Student: The target is deoxyuridine 5'-triphosphate nucleotidohydrolase: MSANDVTVQVRRLDQGLPLPEYAKPGDAGADLYAAGDVTLAPGQRALVPTGVAVALPTGYVGLVHPRSGLAARCGVTVLNAPGTVDAGYRGEIRVNLVNTDTTQPVTLLRGDRIAQLVVQRVERAGFHEVDELPASERGAAGHGSTGGFPQSTGSMNMAATGHGKDGE

The starting minibinder is: DEDEDFTEEDEEEAIDAMERFGKYNGARLEAGEIEFDPNSPLFRAILRMFKRRGDPEFLRGLLLRIFNEPGADKIFEKVLEEYRR

In silico complex, binder last:
Amino acid sequence: MSANDVTVQVRRLDQGLPLPEYAKPGDAGADLYAAGDVTLAPGQRALVPTGVAVALPTGYVGLVHPRSGLAARCGVTVLNAPGTVDAGYRGEIRVNLVNTDTTQPVTLLRGDRIAQLVVQRVERAGFHEVDELPASERGAAGHGSTGGFPQSTGSMNMAATGHGKDGE
Amino acid sequence: DEDEDFTEEDEEEAIDAMERFGKYNGARLEAGEIEFDPNSPLFRAILRMFKRRGDPEFLRGLLLRIFNEPGADKIFEKVLEEYRR
């Protein structure tokens, strides 16, 4: 275990299954395994147990992500991806799998890799209510915005009209 | 079916998945407590690997390394049945 790893205590609830493990060097997620069998009809979802529980250190979150192979080849993903595992959660990690295929069912068996657990730092925000937000270049534009200077008129001489940006 | 895009990496994953299936489910399969389901991602991957290689001896040898003979035969016959469709 490298000096940069964070220690995560894990409890094996199902003694016949492996603990989460990174398959390759550099992988972002540790594998999670199905603790039981499930068949997902087209469009069906199920909450699948993994046989493990973890104790993440304060300041960390566990994120349950789909496996790309299951998604790409079978249409199986995590409905609420990424599933959030709070630092204080001590229960079994369960994966909310959904079969997005329109015609083919998918059968997953005990021991199949069904998801991956990404462990990362997370901040706890202190929310401070205000009546107005600071100005910013983006403002309320979230989609399709050019990020250029508007705009509103067709005048080409509007470049001199400064545009309030004070987004701090 | 997208058999033409089955890669060496896909094959490695299929073999690893076969080994895990054998570890966790081989005894259940041999005992008849479960059946190898053609709708499983593993079965689909085995079938694609077989279609690409065209080599029944390779597949059977691989299955016998992972399963006992009755389990390997169950899987092998199912793959041949689906391939012939």

Tutor: Every structure and change in binding here is a prediction, not a measurement.

Student: The first trial pairs D37→R with N39→G in a binder loop. D37 hydrogen-bonds to target T107, while N39 rests on target P105 and bonds to T107 backbone to backbone. What happens?

Tutor: The design ranks worse, so the start remains the current lead. No reliable pose emerges, and the effects of the two substitutions cannot be separated.

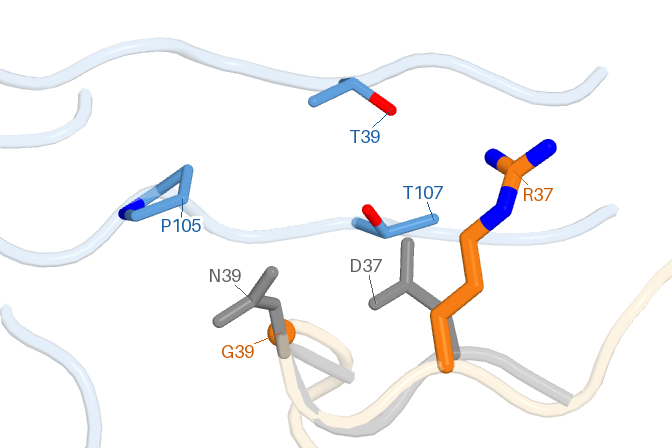
Binder D37→R and N39→G near target T39, P105 and T107, with old side chains gray, new ones orange and target residues blue. These views use one predicted model apiece and draw its polar contacts as dashes; some don't hold up in repeat predictions, and the text doesn't count them.

Student: What about N39→K alone, at that contact with target P105 and T107?

Tutor: Computed binding goes down, again without a dependable pose. A long, positive side chain may fit poorly this close to the target's backbone.

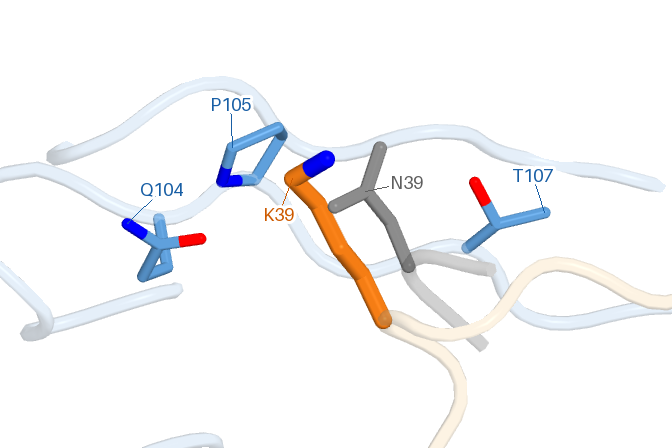
Binder N39→K near target Q104, P105 and T107.

Student: Binder S40 lies against target T107. How does S40→T fare?

Tutor: It ranks better and becomes the current lead. T40 only grazes target T107 and L109, so contacts don't explain the gain. Its branched side chain might steady the loop.

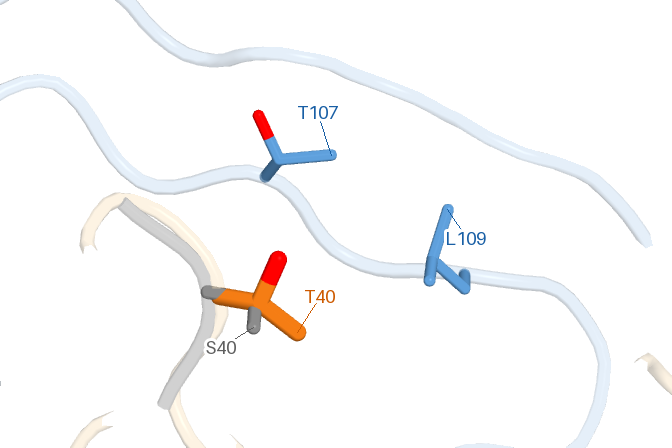
Binder S40→T beside target T107 and L109.

Student: P41, in the binder's second helix, nestles against target L70, C74, V106 and L108. What does P41→L do?

Tutor: The ranking hardly moves, and proline stays. Leucine keeps target L70 and L108, reaches D112 and makes a backbone hydrogen bond with T107, but loses C74 and V106. Binder R20 also stops packing against target Y33. The gains and losses may cancel.

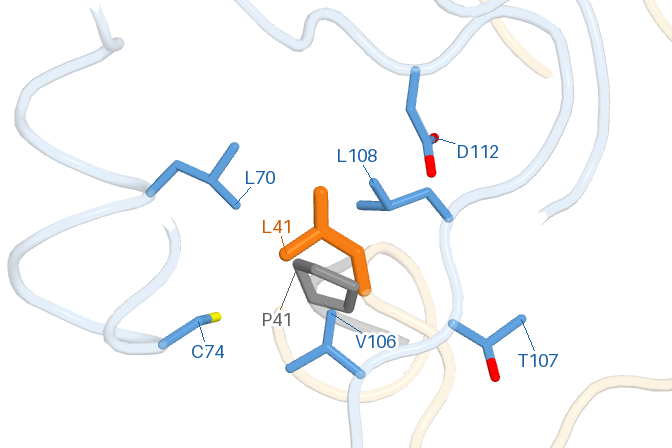
Binder P41→L among target L70, C74, V106, T107, L108 and D112.

Student: And D5→E, where the binder just brushes target R73?

Tutor: Computed binding is about level, so D5 remains. Glutamate offers the same charge with more reach, yet the contact stays marginal.

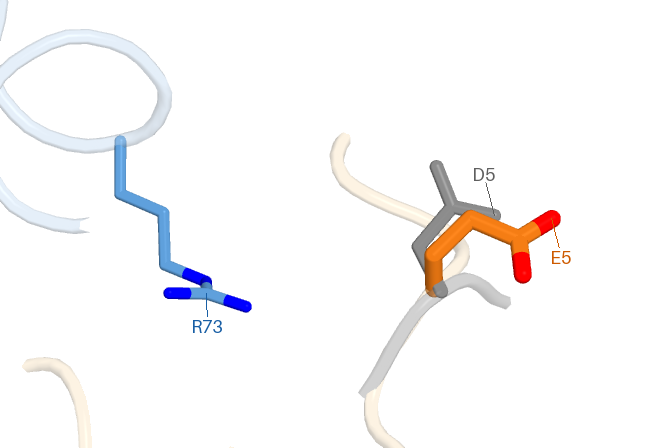
Binder D5→E near target R73.

Student: In the binder's first helix, N25 hydrogen-bonds to the backbone of target R110. What follows from N25→Q?

Tutor: The variant ranks worse and is dropped. Glutamine keeps the bond and even adds packing against R110, so the contacts offer no clear cause. Perhaps the longer side chain makes that bond less comfortably.

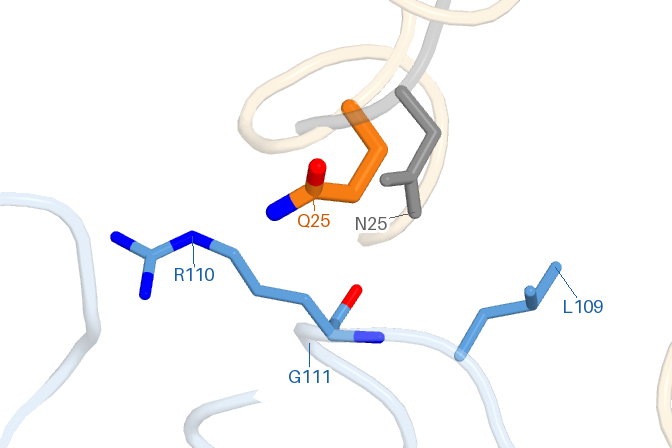
Binder N25→Q beside target L109, R110 and G111.

Student: Next come N39→S and K74→I together. Binder N39 meets target P105 and T107, while K74, in the binder's fourth helix, has no lasting target contact.

Tutor: Computed binding goes up, and both join T40 in the current lead. Serine preserves the old contacts and adds a hydrogen bond to target T107, while I74 stays off the interface. A small hydroxyl group plausibly suits this spot, though neither substitution is tested alone.

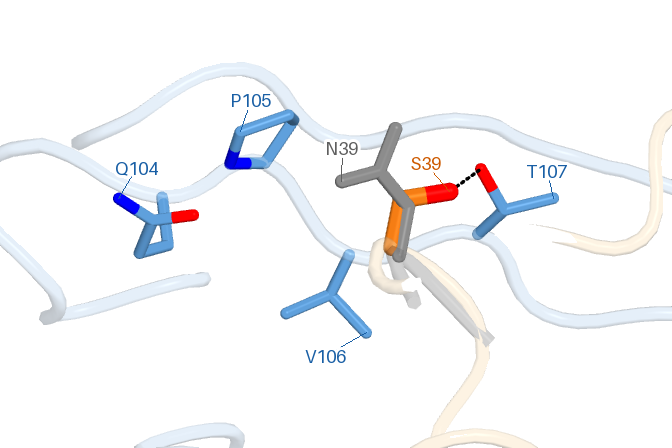
Binder N39→S alongside target Q104, P105, V106 and T107.

Student: Does F50→L matter? That residue in the binder's second helix has no stable contact with the target.

Tutor: It ranks about the same and is not kept. Leucine doesn't engage the target either, and the fold seems to tolerate a smaller hydrophobic residue.

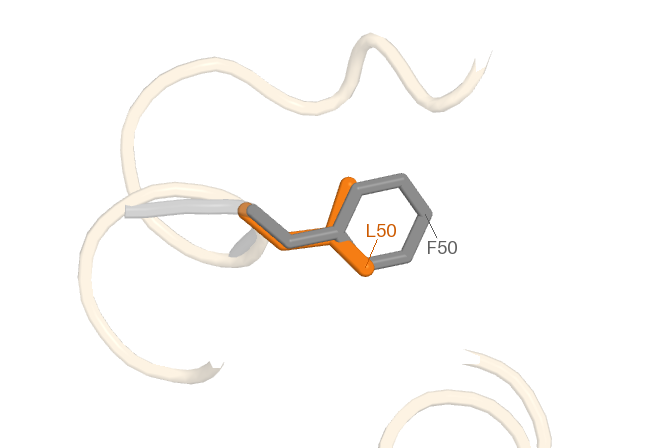
Binder F50→L, with no target residue close enough to draw.

Student: Now take S39→D with R48→L. Binder S39 holds target P105 and T107, and R48, in the binder's second helix, presses against target R73 despite their shared positive charge.

Tutor: This pair ranks worse than the current lead. Aspartate keeps the packing and backbone bond but lacks serine's extra hydrogen bond to T107, and leucine scarcely reaches R73. Those losses may outweigh any relief from charge repulsion, but either substitution could be responsible.

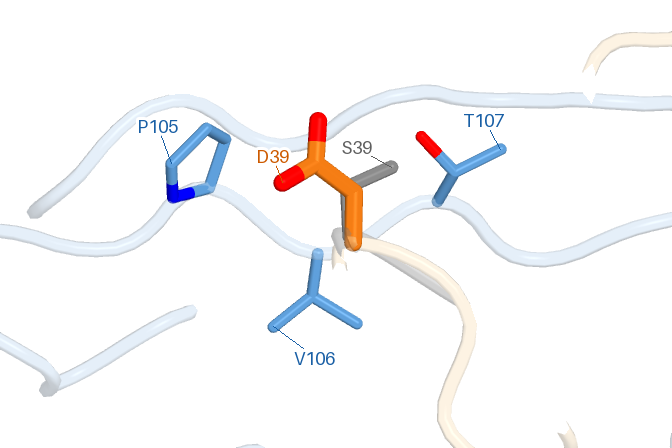
Binder S39→D beside target P105, V106 and T107.

Student: D16, in the binder's first helix, forms a salt bridge with target R113. How about D16→E?

Tutor: Computed binding is essentially unchanged, and D16 stays. Glutamate makes no consistent target contact, which suggests that this bridge contributes little.

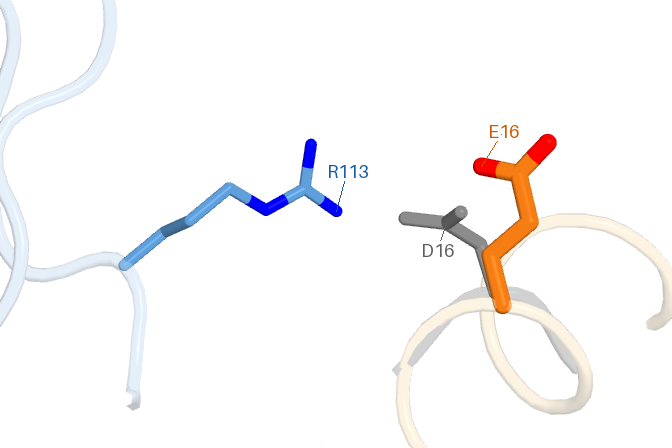
Binder D16→E near target R113.

Student: Another trial combines D16→E, at that same bridge, with Y24→F. Binder Y24 lies on target L17, P18 and G111.

Tutor: The result is roughly a tie, so the current lead stands. Phenylalanine keeps those partners, suggesting that the ring matters more than the hydroxyl. Binder E16 only skims target R113, while binder E13 gains a salt bridge to it. Binder R20 loses its hydrogen bond to target Y33, and binder R48 its packing against target R73.

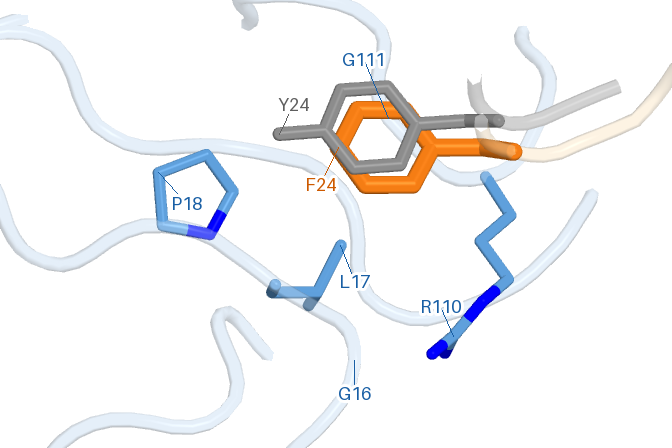
Binder Y24→F among target G16, L17, P18, R110 and G111.

Student: What of N25→A with S39→R? The old binder residues hydrogen-bond to target R110 and T107, respectively.

Tutor: Computed binding goes down sharply, and the binder cannot be placed with confidence. Alanine cannot make asparagine's side-chain bond, and arginine may crowd the loop, but their shares of the loss are unknown.

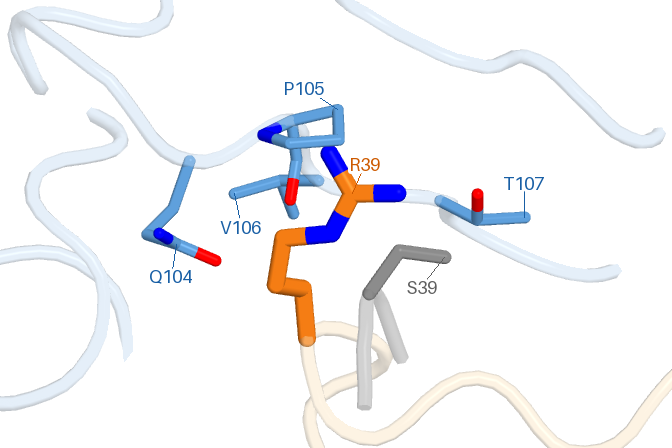
Binder S39→R, laid onto the earlier design's pose, near target Q104, P105, V106 and T107.

Student: G71, in the binder's fourth helix, has no persistent target contact. What comes of G71→L?

Tutor: It ranks better and is carried into the current lead. Leucine has no persistent target contact either, although binder N25 now packs against target L109. The effect may be indirect, since replacing a flexible glycine can firm up a helix or its packing.

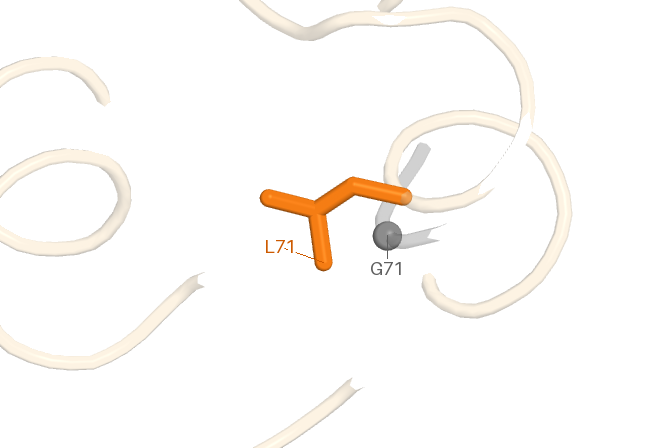
Binder G71→L, with no target residue within drawing range.

Student: Back at binder P41, against target L70, C74, V106 and L108, what does P41→V give?

Tutor: Much the same ranking, so proline is retained. Valine loses target V106, keeps the others and adds a backbone bond with T107. Target L109 gains packing from binder T40 and loses it from binder N25. This patch appears to accept several nonpolar shapes.

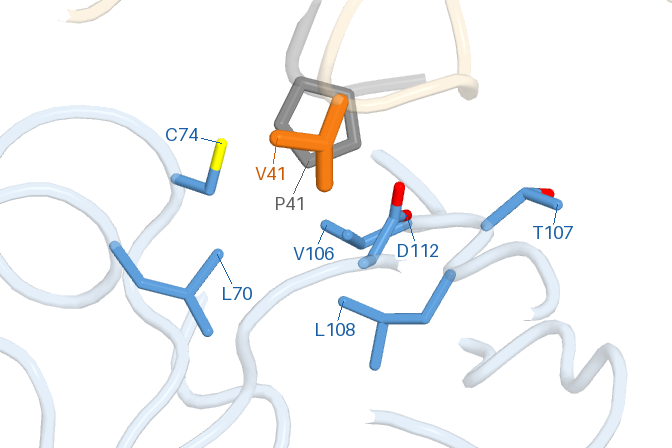
Binder P41→V among target L70, C74, V106, T107, L108 and D112.

Student: And T7→D, at a binder loop position with no regular target partner?

Tutor: Computed binding holds about steady, and T7 stays. The added negative charge finds no partner either, which probably explains the indifference.

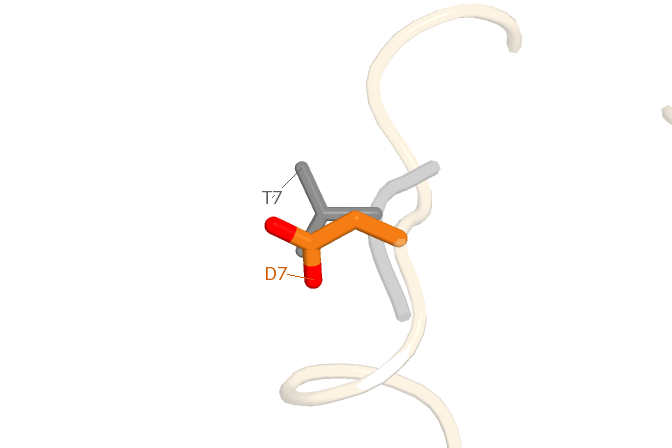
Binder T7→D, with no target residue near enough to show.

Student: R28, in the binder's first helix, makes a salt bridge with the target's D37. How does R28→P turn out?

Tutor: It ranks far worse, with no trustworthy pose. Proline removes the positive charge and tends to break helices, so the loss could reflect the bridge, the fold or both.

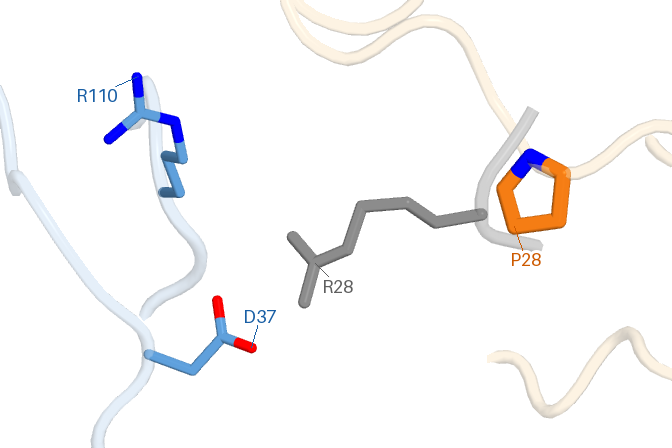
Binder R28→P, laid onto the earlier design's pose, near target D37 and R110.

Student: What about D16→Q with S39→V? Binder D16 pairs with target R113, and binder S39 with target P105 and T107.

Tutor: Computed binding goes down, and neither is kept. Glutamine loses the bridge, valine lacks the extra hydrogen bond to T107, and binder R20 no longer bonds to target Y33. Since D16→E gives up the bridge at little cost, the missing serine hydroxyl is a plausible cause, though unproven.

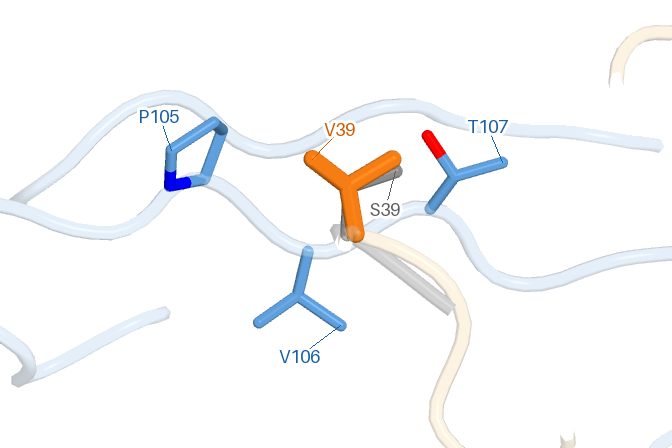
Binder S39→V beside target P105, V106 and T107.

Student: Which design is best overall?

Tutor: The one carrying N39→S, S40→T, G71→L and K74→I, which ranks far better than the start and has a confidently predicted interface: DEDEDFTEEDEEEAIDAMERFGKYNGARLEAGEIEFDPSTPLFRAILRMFKRRGDPEFLRGLLLRIFNEPLADIIFEKVLEEYRR

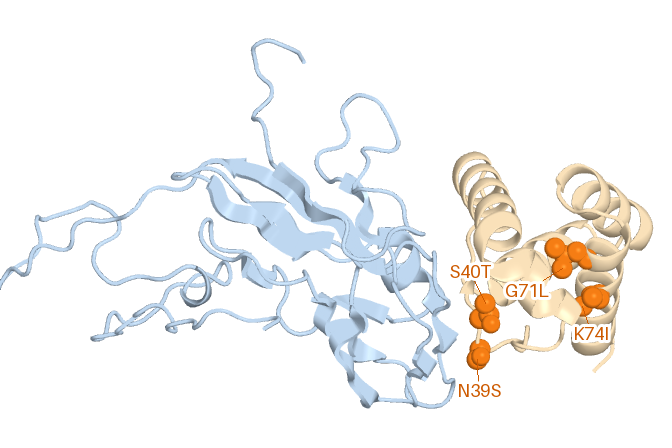
The final complex, with the target pale blue, the binder pale orange and side chains that differ from the start as orange spheres.

Student: So what does this target want from a binder?

Tutor: The predictions favor a loop that pairs its backbone with target T107, with a small hydrogen-bonding serine at binder position 39 and threonine at 40. Position 41 fits the patch around target L70 and L108 with a nonpolar side chain, whether proline, leucine or valine.

Along the binder's first helix, they favor an aromatic ring at 24 against target L17 and P18, asparagine at 25 for the backbone of target R110, and arginine at 28 facing target D37. Binder F21 covers target L109, and binder E9, D10 and E13 pair with target K24, R73 and R67, though no trial tests those positions. The bridge from binder D16 seems dispensable. Away from the interface, leucine is preferred to glycine at binder position 71.

The designs that rank worse suggest avoiding long, positive side chains at binder position 39, lengthening or removing the amide at 25, and proline at 28. Glycine, aspartate and valine at 39 are also suspect, although, like alanine at 25, each appears only alongside another substitution.